Scientist: The target is a PqqD family protein from unclassified Bacillota, possibly a single domain of it: MMQQLTLEMVIRRKKEISAADLGMEVAMLNEENGMYYALGEVGTRIWQLIENEVSIKTIVEQLLLEYEVEKDECEKDVFAFMDKMVASKLVYISNCI

The starting design is a 63-residue minibinder: SMSIYELVRKYGGMVEMTFKEFIQFIKEAKEEKGLAGAYSKELDDPDLTPKEALALIKEVFNN

Folding the sequences together gives this model.
Amino acid sequence: MMQQLTLEMVIRRKKEISAADLGMEVAMLNEENGMYYALGEVGTRIWQLIENEVSIKTIVEQLLLEYEVEKDECEKDVFAFMDKMVASKLVYISNCI
Amino acid sequence: SMSIYELVRKYGGMVEMTFKEFIQFIKEAKEEKGLAGAYSKELDDPDLTPKEALALIKEVFNN
């Protein structure tokens, strides 16, 4: 059963993931599962924000400054996106601050 | 119908792909960004590995 994500959780990139920055998109390869991914505009921005270890709260706060979106919608979308990133084994999460 | 590149741009999130779709995505991104022709021969190589494809794309887009 997947853990429920919270705003206090900290996200960081897995160093083993190969990624190429295409400007407005990111192309990614997870060698562990042999799967290929592309990130669109918002997903690319989130990927940039997690270049260094960062809380989900900080990601949401930064996106609210950059995009015209309501807080509750932004949180929901970021949680859904992060669920996919964790499920695809592209990031590590920590329950601790 | 939308191309794989247009789908990625429309979603804004994450799109999971096959290797064939991944190569097509890379080619379409190249064309859209005005980089058509760079490494096209190498990207069409039937023996191309996923790691080689990613390395080529890093070279194309980091210029």

Where do they meet?

Colleague: The binder's strand pairs with the target strand carrying Tyr36 and Ala38. Binder helices cover the neighboring target residues Ala20, Leu22, Ala27 and Leu29, and form salt bridges to target Glu25 and Glu31. All structures and binding changes here are computed by a model, not measured.

Scientist: Take the binder substitutions Gly13→Glu/Met14→Ile/Glu16→Met/Met17→Phe. Gly13 hydrogen-bonds to target Gly40, and the other residues lie along the target strand.

Colleague: This variant is predicted to bind more weakly. The strand contacts persist and Glu13 reaches target Phe81, but binder Gly12 trades its backbone bonds to target Val42 and Gly43 for one to Gly40. Losing a flexible glycine may disturb that loop.

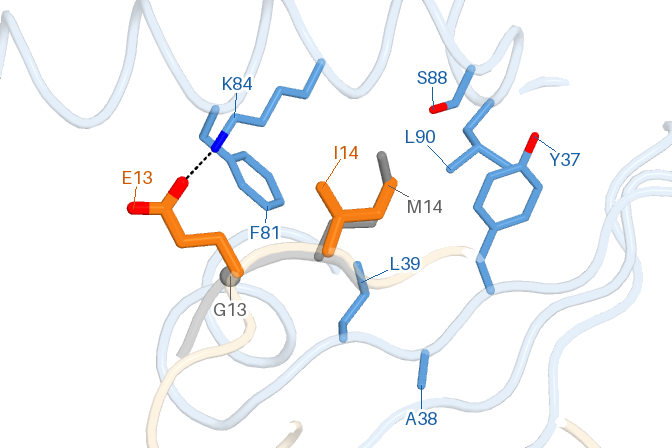
Binder Met14→Ile/Gly13→Glu near target Tyr37, Leu39 and Phe81, with old side chains gray, new ones orange and target residues blue. In every panel, a dashed line is a polar contact in that particular model; only those that persist from model to model count as bonds in the text.

Scientist: What about Glu16→Met/Phe22→Ile/Lys33→Ile/Leu54→Thr? On the target, Glu16 touches Met35 and Tyr37; Phe22, Ala27, Met28 and Tyr36; Lys33, Leu22 and Glu25; and Leu54, Ser18, Ala20 and Ala27.

Colleague: It is predicted to bind far worse. Ile22 loses target Met28, Ile33 gives up the salt bridge and hydrogen bond, and Thr54 meets only target Leu29. Reduced packing and lost polar contacts probably add up.

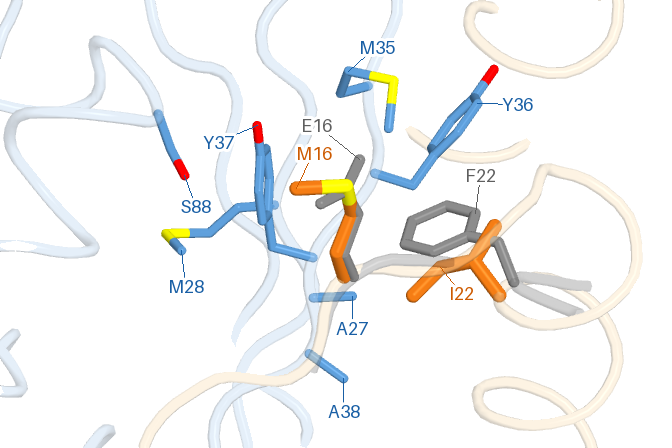
Binder Phe22→Ile/Glu16→Met beside target Ala27, Met28, Met35 and Tyr36.

Scientist: And Phe19→Leu/Phe22→Tyr/Lys51→Tyr/Phe61→Leu? Phe19 and Phe22 flank target Tyr36, Lys51 pairs with target Glu31, and Phe61 covers target Leu22.

Colleague: The model makes this less likely to bind. The packing partners remain, but neutral Tyr51 cannot form the salt bridge. That loss, or the smaller leucines, could be responsible.

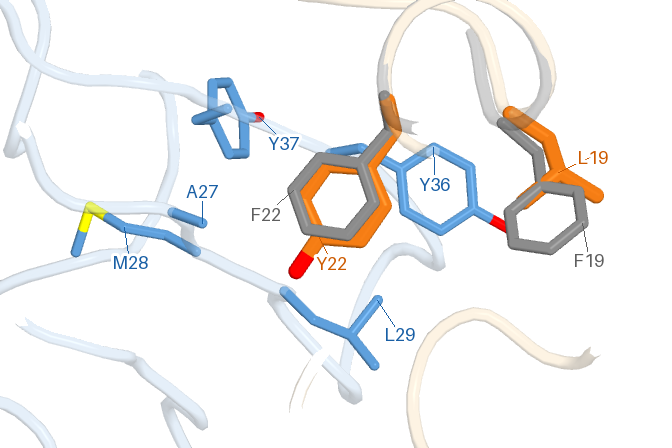
Binder Phe22→Tyr/Phe19→Leu beside target Ala27, Met28 and Tyr36.

Scientist: How does Met17→Phe/Asp44→Asn fare? Met17 bonds to the backbone of target Tyr36 and rests against Tyr36 and Ala38. Asp44 has no lasting target contact.

Colleague: It is predicted to bind more tightly and becomes the parent sequence. Phe17 keeps its hold on Tyr36, while Asn44 stays clear. Binder Thr18, Pro50 and Leu54 gain contacts with target Met35, Tyr36 and Met28 respectively, though binder Tyr5 and Val8 lose some. The interface may settle more snugly, but neither substitution can take sole credit.

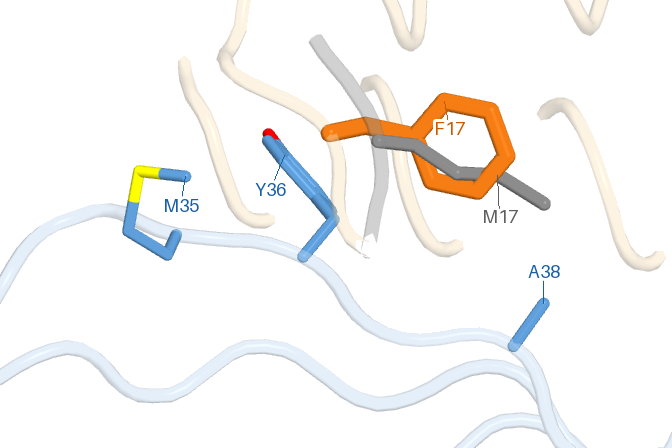
Binder Met17→Phe against target Met35, Tyr36 and Ala38.

Scientist: From that parent, consider Tyr5→Arg/Val8→Ser/Val15→Leu/Pro50→Phe. Tyr5 now has no steady contact, Val8 grazes the target around Ala38, Val15 bonds to that residue's backbone, and Pro50 meets target Leu29 and Tyr36.

Colleague: The set is predicted to be harmless, without a gain, so the parent stays. The backbone bonds survive and Phe50 adds target Gly34, while packing on target Met35 is lost. Backbone bonding presumably tolerates these side chains.

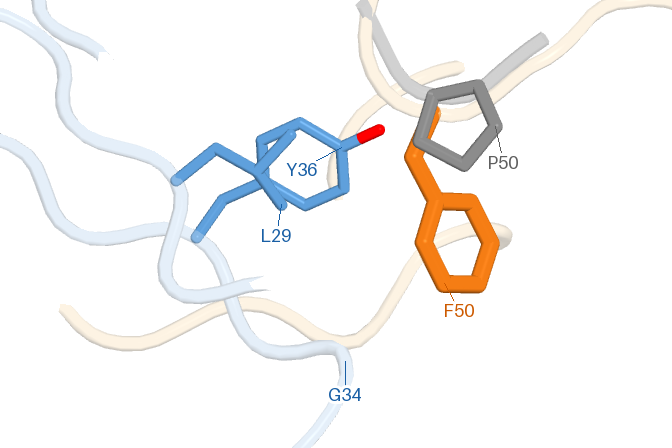
Binder Pro50→Phe near target Leu29, Gly34 and Tyr36.

Scientist: Then Val8→Arg/Glu16→Lys/Phe22→Trp/Leu54→Val? Val8 is marginal, Glu16 lies on target Met35 and Tyr37, Phe22 on target Ala27 and Tyr36, and Leu54 spans the target patch around Ala20 and Ala27.

Colleague: That is predicted to weaken binding greatly. The binder shifts, and although Trp22 gains packing and hydrogen bonds, Val54 retains only target Ser18. A bulky ring combined with a shortened side chain may spoil the fit.

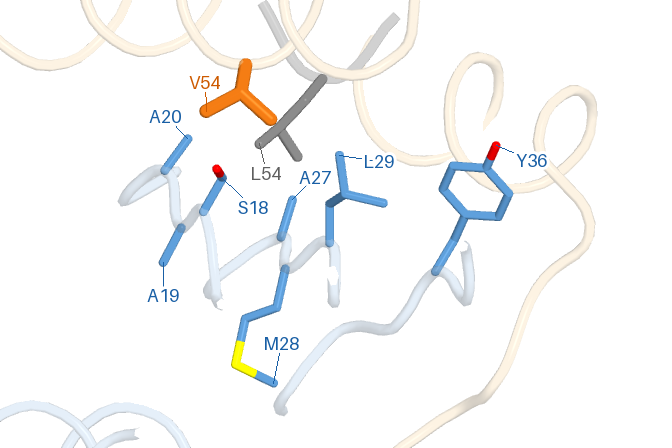
Binder Leu54→Val near target Ser18, Ala20 and Ala27.

Scientist: What of Leu7→Ala/Tyr11→Glu/Glu42→Lys/Ile57→Ala? Only Ile57 has a steady target partner, Leu22.

Colleague: This is predicted to bind better, and all four substitutions enter the parent sequence. Ala57 just brushes Leu22, Glu11 grazes target Gly40, and binder Asn62 gains a hydrogen bond to the backbone of target Asp21. Binder Leu54 and Lys58 lose some packing. A smaller residue 57 might let its helix reseat, but the contacts offer no clear explanation.

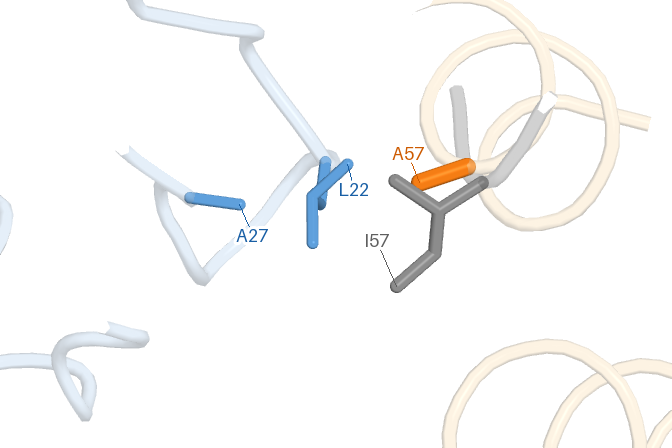
Binder Ile57→Ala beside target Leu22 and Ala27.

Scientist: Suppose we make Glu16→Met/Phe17→Met. Glu16 touches target Met35 and Tyr37, and Phe17 target Tyr36 and Ala38.

Colleague: It is predicted to bind about equally well, and the parent is kept. Met16 has the same partners, while Met17 retains the backbone bond and Ala38 packing. Apparently position 17 can be nonpolar without being aromatic.

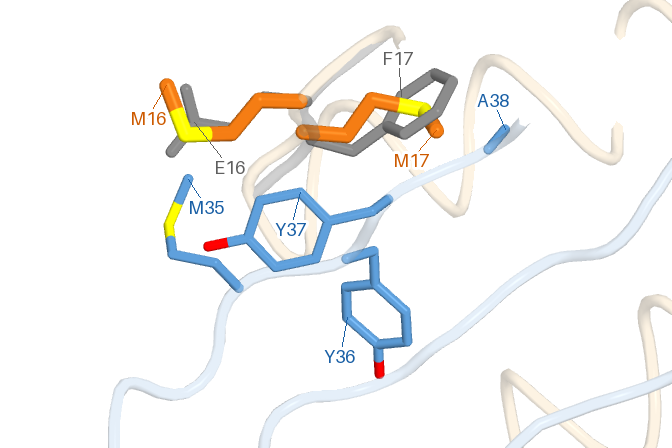
Binder Phe17→Met/Glu16→Met along target Met35, Tyr36, Tyr37 and Ala38.

Scientist: And Glu16→Asp/Phe25→Trp? Glu16 sits by target Met35 and Tyr37, and Phe25 bridges target Leu22 and Ala38.

Colleague: Predicted binding hardly moves, so neither is adopted. Both keep their partners, though binder Thr18 loses target Met35. There seems to be room for a shorter acid and a larger ring.

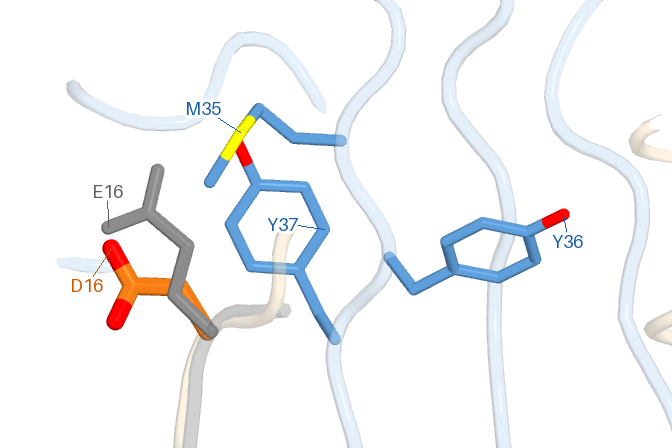
Binder Glu16→Asp beside target Met35 and Tyr37.

Scientist: How about Phe17→Tyr/Thr18→Ile/Lys51→Ala/Phe61→Asp? Their target partners are, in order, Tyr36 and Ala38, Met35, Glu31, and Leu22.

Colleague: By the model, it is far less likely to bind, and no reliable complex emerges. With no contacts to read, I can only suspect the polar groups added at nonpolar sites and the removal of Lys51's charge.

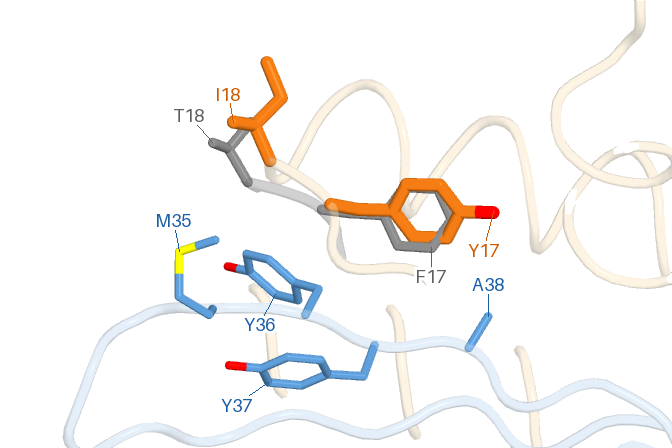
Binder Phe17→Tyr/Thr18→Ile with target Met35, Tyr36 and Ala38.

Scientist: Consider Met14→Ile/Phe17→Asp/Pro50→Leu/Leu54→Phe. Met14 rests on target Tyr37, Leu39 and Lys84, Phe17 and Pro50 adjoin target Tyr36, and Leu54 covers target Ala20 and Ala27.

Colleague: The combination is predicted to be very harmful, and the binder's placement is uncertain. Burying an acid at 17 or crowding position 54 are plausible causes.

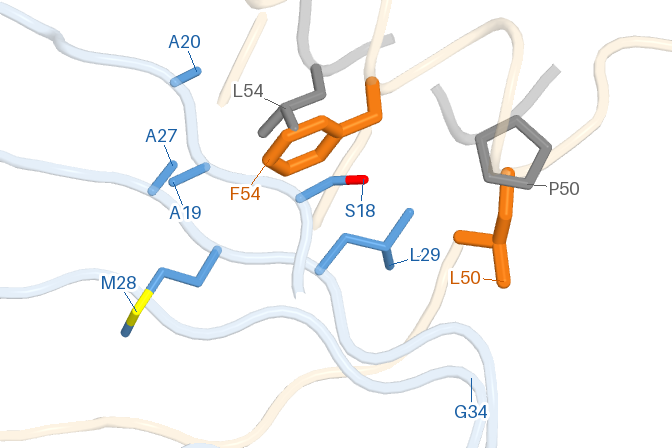
Binder Leu54→Phe/Pro50→Leu with target Ala20, Ala27 and Leu29.

Scientist: What does Phe17→Glu/Ala53→Val do? Phe17 packs against target Tyr36 and Ala38, and Ala53 skims Tyr36.

Colleague: It is predicted to bind much more weakly. Val53 now presses on Tyr36, while Glu17 keeps the backbone bond but loses its packing. Strand pairing probably cannot compensate for a charge in a nonpolar spot.

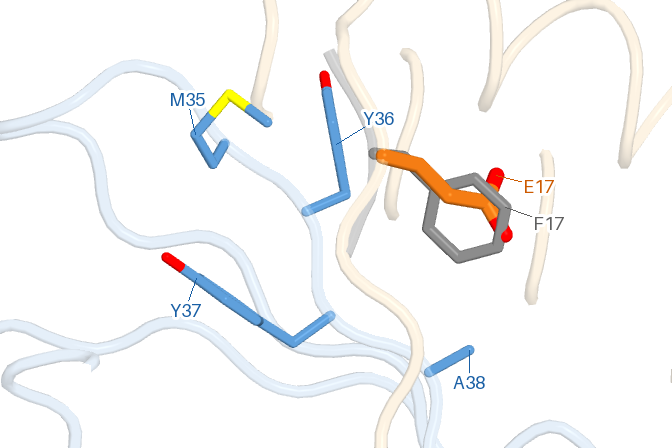
Binder Phe17→Glu beside target Tyr36 and Ala38.

Scientist: And Glu11→Arg/Gly12→Thr/Phe22→Asp/Asn62→Gly? Glu11 and Gly12 lightly touch the target around Gly40 and Gly43, Phe22 covers target Ala27 and Tyr36, and Asn62 bonds to target Asp21.

Colleague: Binding is predicted to weaken sharply, and the model finds no dependable arrangement. An acid replacing Phe22 is a likely culprit, though the loop changes and the loss of Asn62's side chain could contribute.

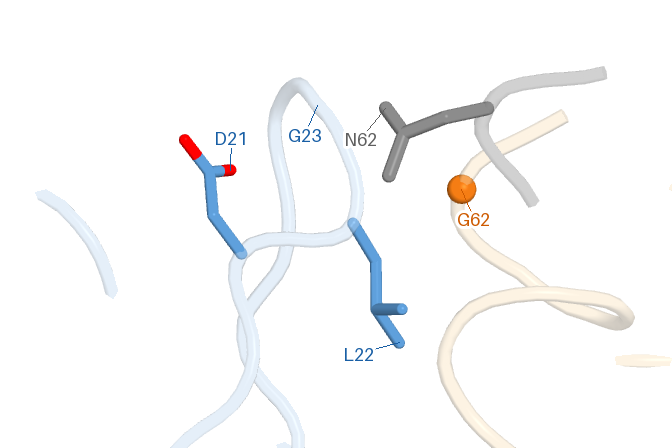
Binder Asn62→Gly with target Asp21, Leu22 and Gly23.

Scientist: Take Leu54→Ala/Asn62→Thr. Leu54 touches target Ser18, Ala19, Ala20, Ala27 and Tyr36, and Asn62 bonds to the backbone of target Asp21.

Colleague: This pair is predicted to bind far worse. Ala54 has no steady partner, Thr62 only grazes Asp21, and binder Pro50 loses target Leu29. Alanine probably leaves a hollow that leucine fills.

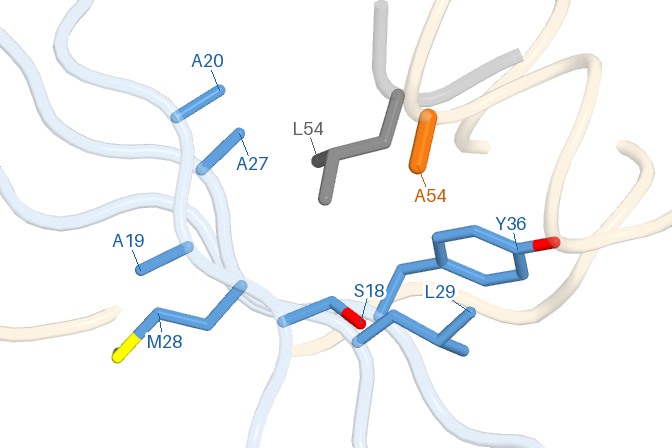
Binder Leu54→Ala facing target Ser18, Ala20, Ala27 and Tyr36.

Scientist: What about Met14→Glu/Phe17→His? Met14 lies against target Tyr37, Leu39 and Lys84, and Phe17 against target Tyr36 and Ala38.

Colleague: The model rates it much less likely to bind. Glu14 gains a hydrogen bond to target Ser88 but leaves Lys84, and His17 leaves Ala38. The new bond probably does not repay the cost of taking polar groups out of water.

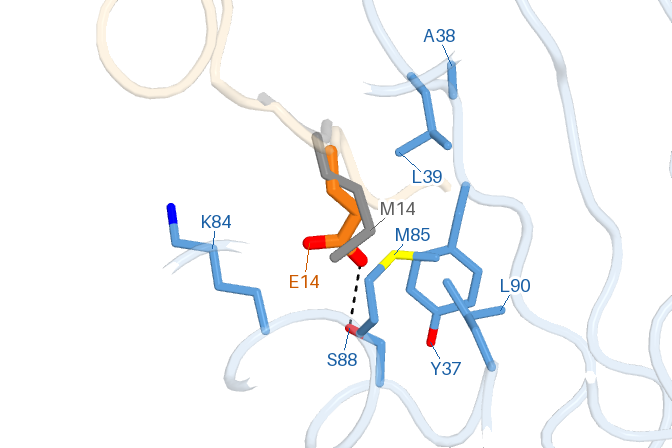
Binder Met14→Glu among target Tyr37, Leu39, Lys84 and Ser88.

Scientist: And Phe19→Lys/Asn63→Gln? Phe19 leans on target Tyr36, and Asn63 has no lasting contact.

Colleague: They are predicted to be harmless but bring no benefit, leaving the parent unchanged. Lys19 still meets Tyr36, perhaps through its carbon chain with the charge left in water, and Gln63 stays free.

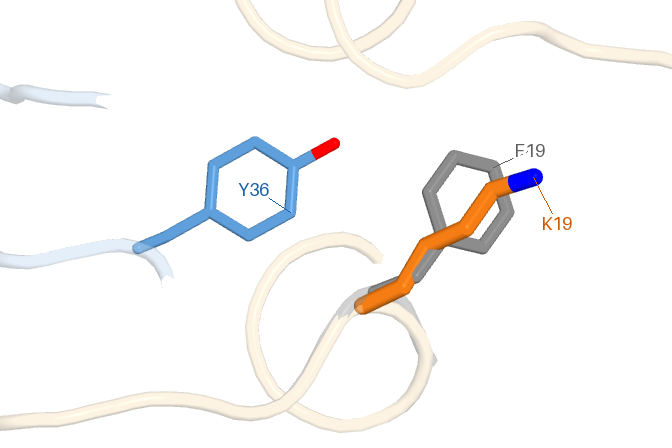
Binder Phe19→Lys beside target Tyr36.

Scientist: Consider Phe19→Leu/Phe22→Met/Lys51→Tyr/Leu54→Val. Phe19, Phe22 and Leu54 surround target Tyr36, and Lys51 pairs with target Glu31.

Colleague: It is predicted to bind much worse. Met22 loses target Ala27, Tyr51 lacks the salt bridge, and Val54 leaves the Ala20 patch, touching only target Leu29 and Tyr36. These losses probably compound.

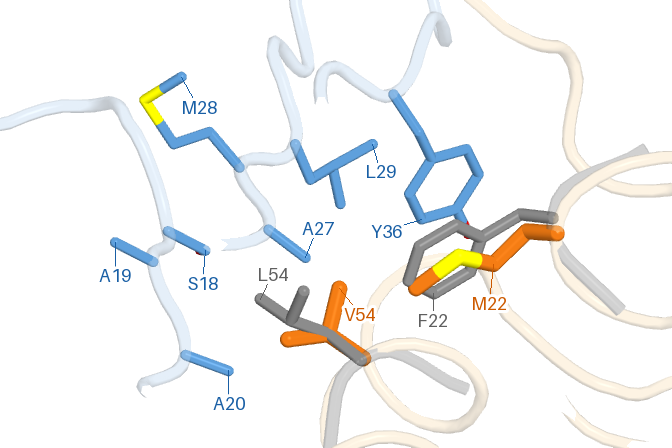
Binder Leu54→Val/Phe22→Met near target Ala20, Ala27, Leu29 and Tyr36.

Scientist: How does Val15→Arg/Ala57→His fare? Val15 bonds to the backbone of target Ala38, and Ala57 brushes target Leu22.

Colleague: It is predicted to weaken binding. Arg15 keeps the bond, and His57 and binder Lys58 gain packing on Leu22, but binder Asn62 loses its bond to target Asp21. Bulk at 57 may displace that helix, though Arg15 could also matter.

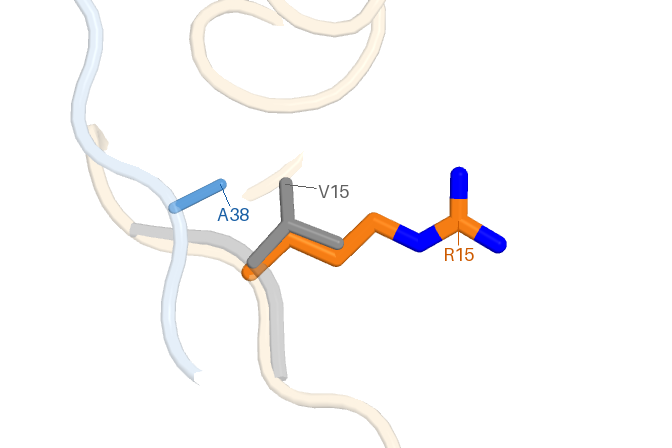
Binder Val15→Arg beside target Ala38.

Scientist: And Phe19→Leu/Leu54→Ile? Both residues touch target Tyr36, and Leu54 also spans Ser18 to Ala20 and Ala27 on the target.

Colleague: This variant is predicted to bind far more weakly. Leu19 keeps Tyr36, but Ile54 exchanges target Ala19 and Tyr36 for Met28 and Leu29, and binder Asn62 loses its hydrogen bond. Since position 19 tolerates lysine, I suspect isoleucine's branching near the backbone fits poorly at 54.

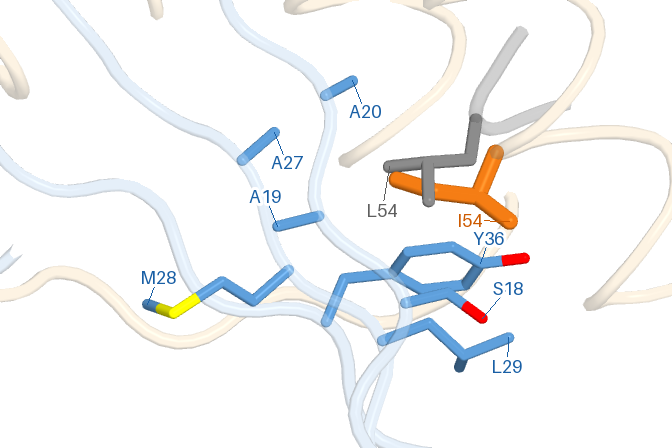
Binder Leu54→Ile among target Ala20, Ala27, Met28, Leu29 and Tyr36.

Scientist: Which design comes out best overall?

Colleague: The one carrying Leu7→Ala/Tyr11→Glu/Met17→Phe/Glu42→Lys/Asp44→Asn/Ile57→Ala. It is predicted to bind far better than the starting design, with a confidently modelled interface: SMSIYEAVRKEGGMVEFTFKEFIQFIKEAKEEKGLAGAYSKKLNDPDLTPKEALALAKEVFNN

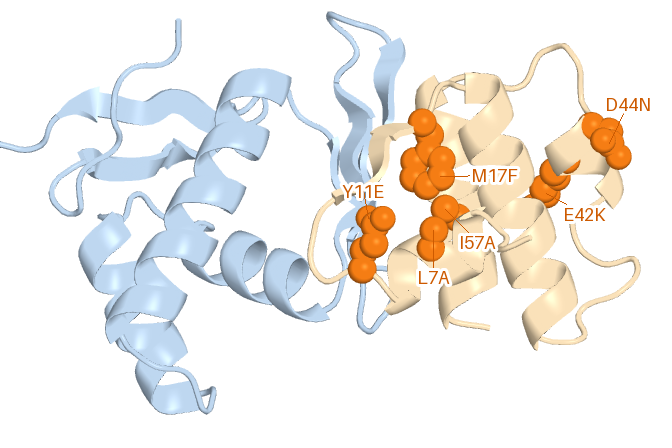
The whole final complex, with the target pale blue, the binder pale orange and side chains differing from the start as orange spheres.

Scientist: So what does this target want from a binder?

Colleague: The predictions favor a strand whose positions 15 and 17 bond to the backbone of target Ala38 and Tyr36, surrounded by nonpolar packing. That means methionine at binder position 14 against target Tyr37 and Leu39, phenylalanine or methionine at 17, phenylalanine at 22 over target Ala27, and aromatics at 25 and 61 over target Leu22. Leucine at 54 looks especially important: every variant replacing it is predicted to bind far worse, though each carries other substitutions too.

At the edges, the best design pairs binder Arg9 with target Glu25, Lys51 with target Glu31, and Asn62 with the backbone of target Asp21, and keeps position 57 small. Binder positions 16 and 19 appear more permissive. The predictions argue against acids at 14, 17 or 22, polar rings at 17, and reshaping Leu54, and they show that added contacts need not mean a better fit.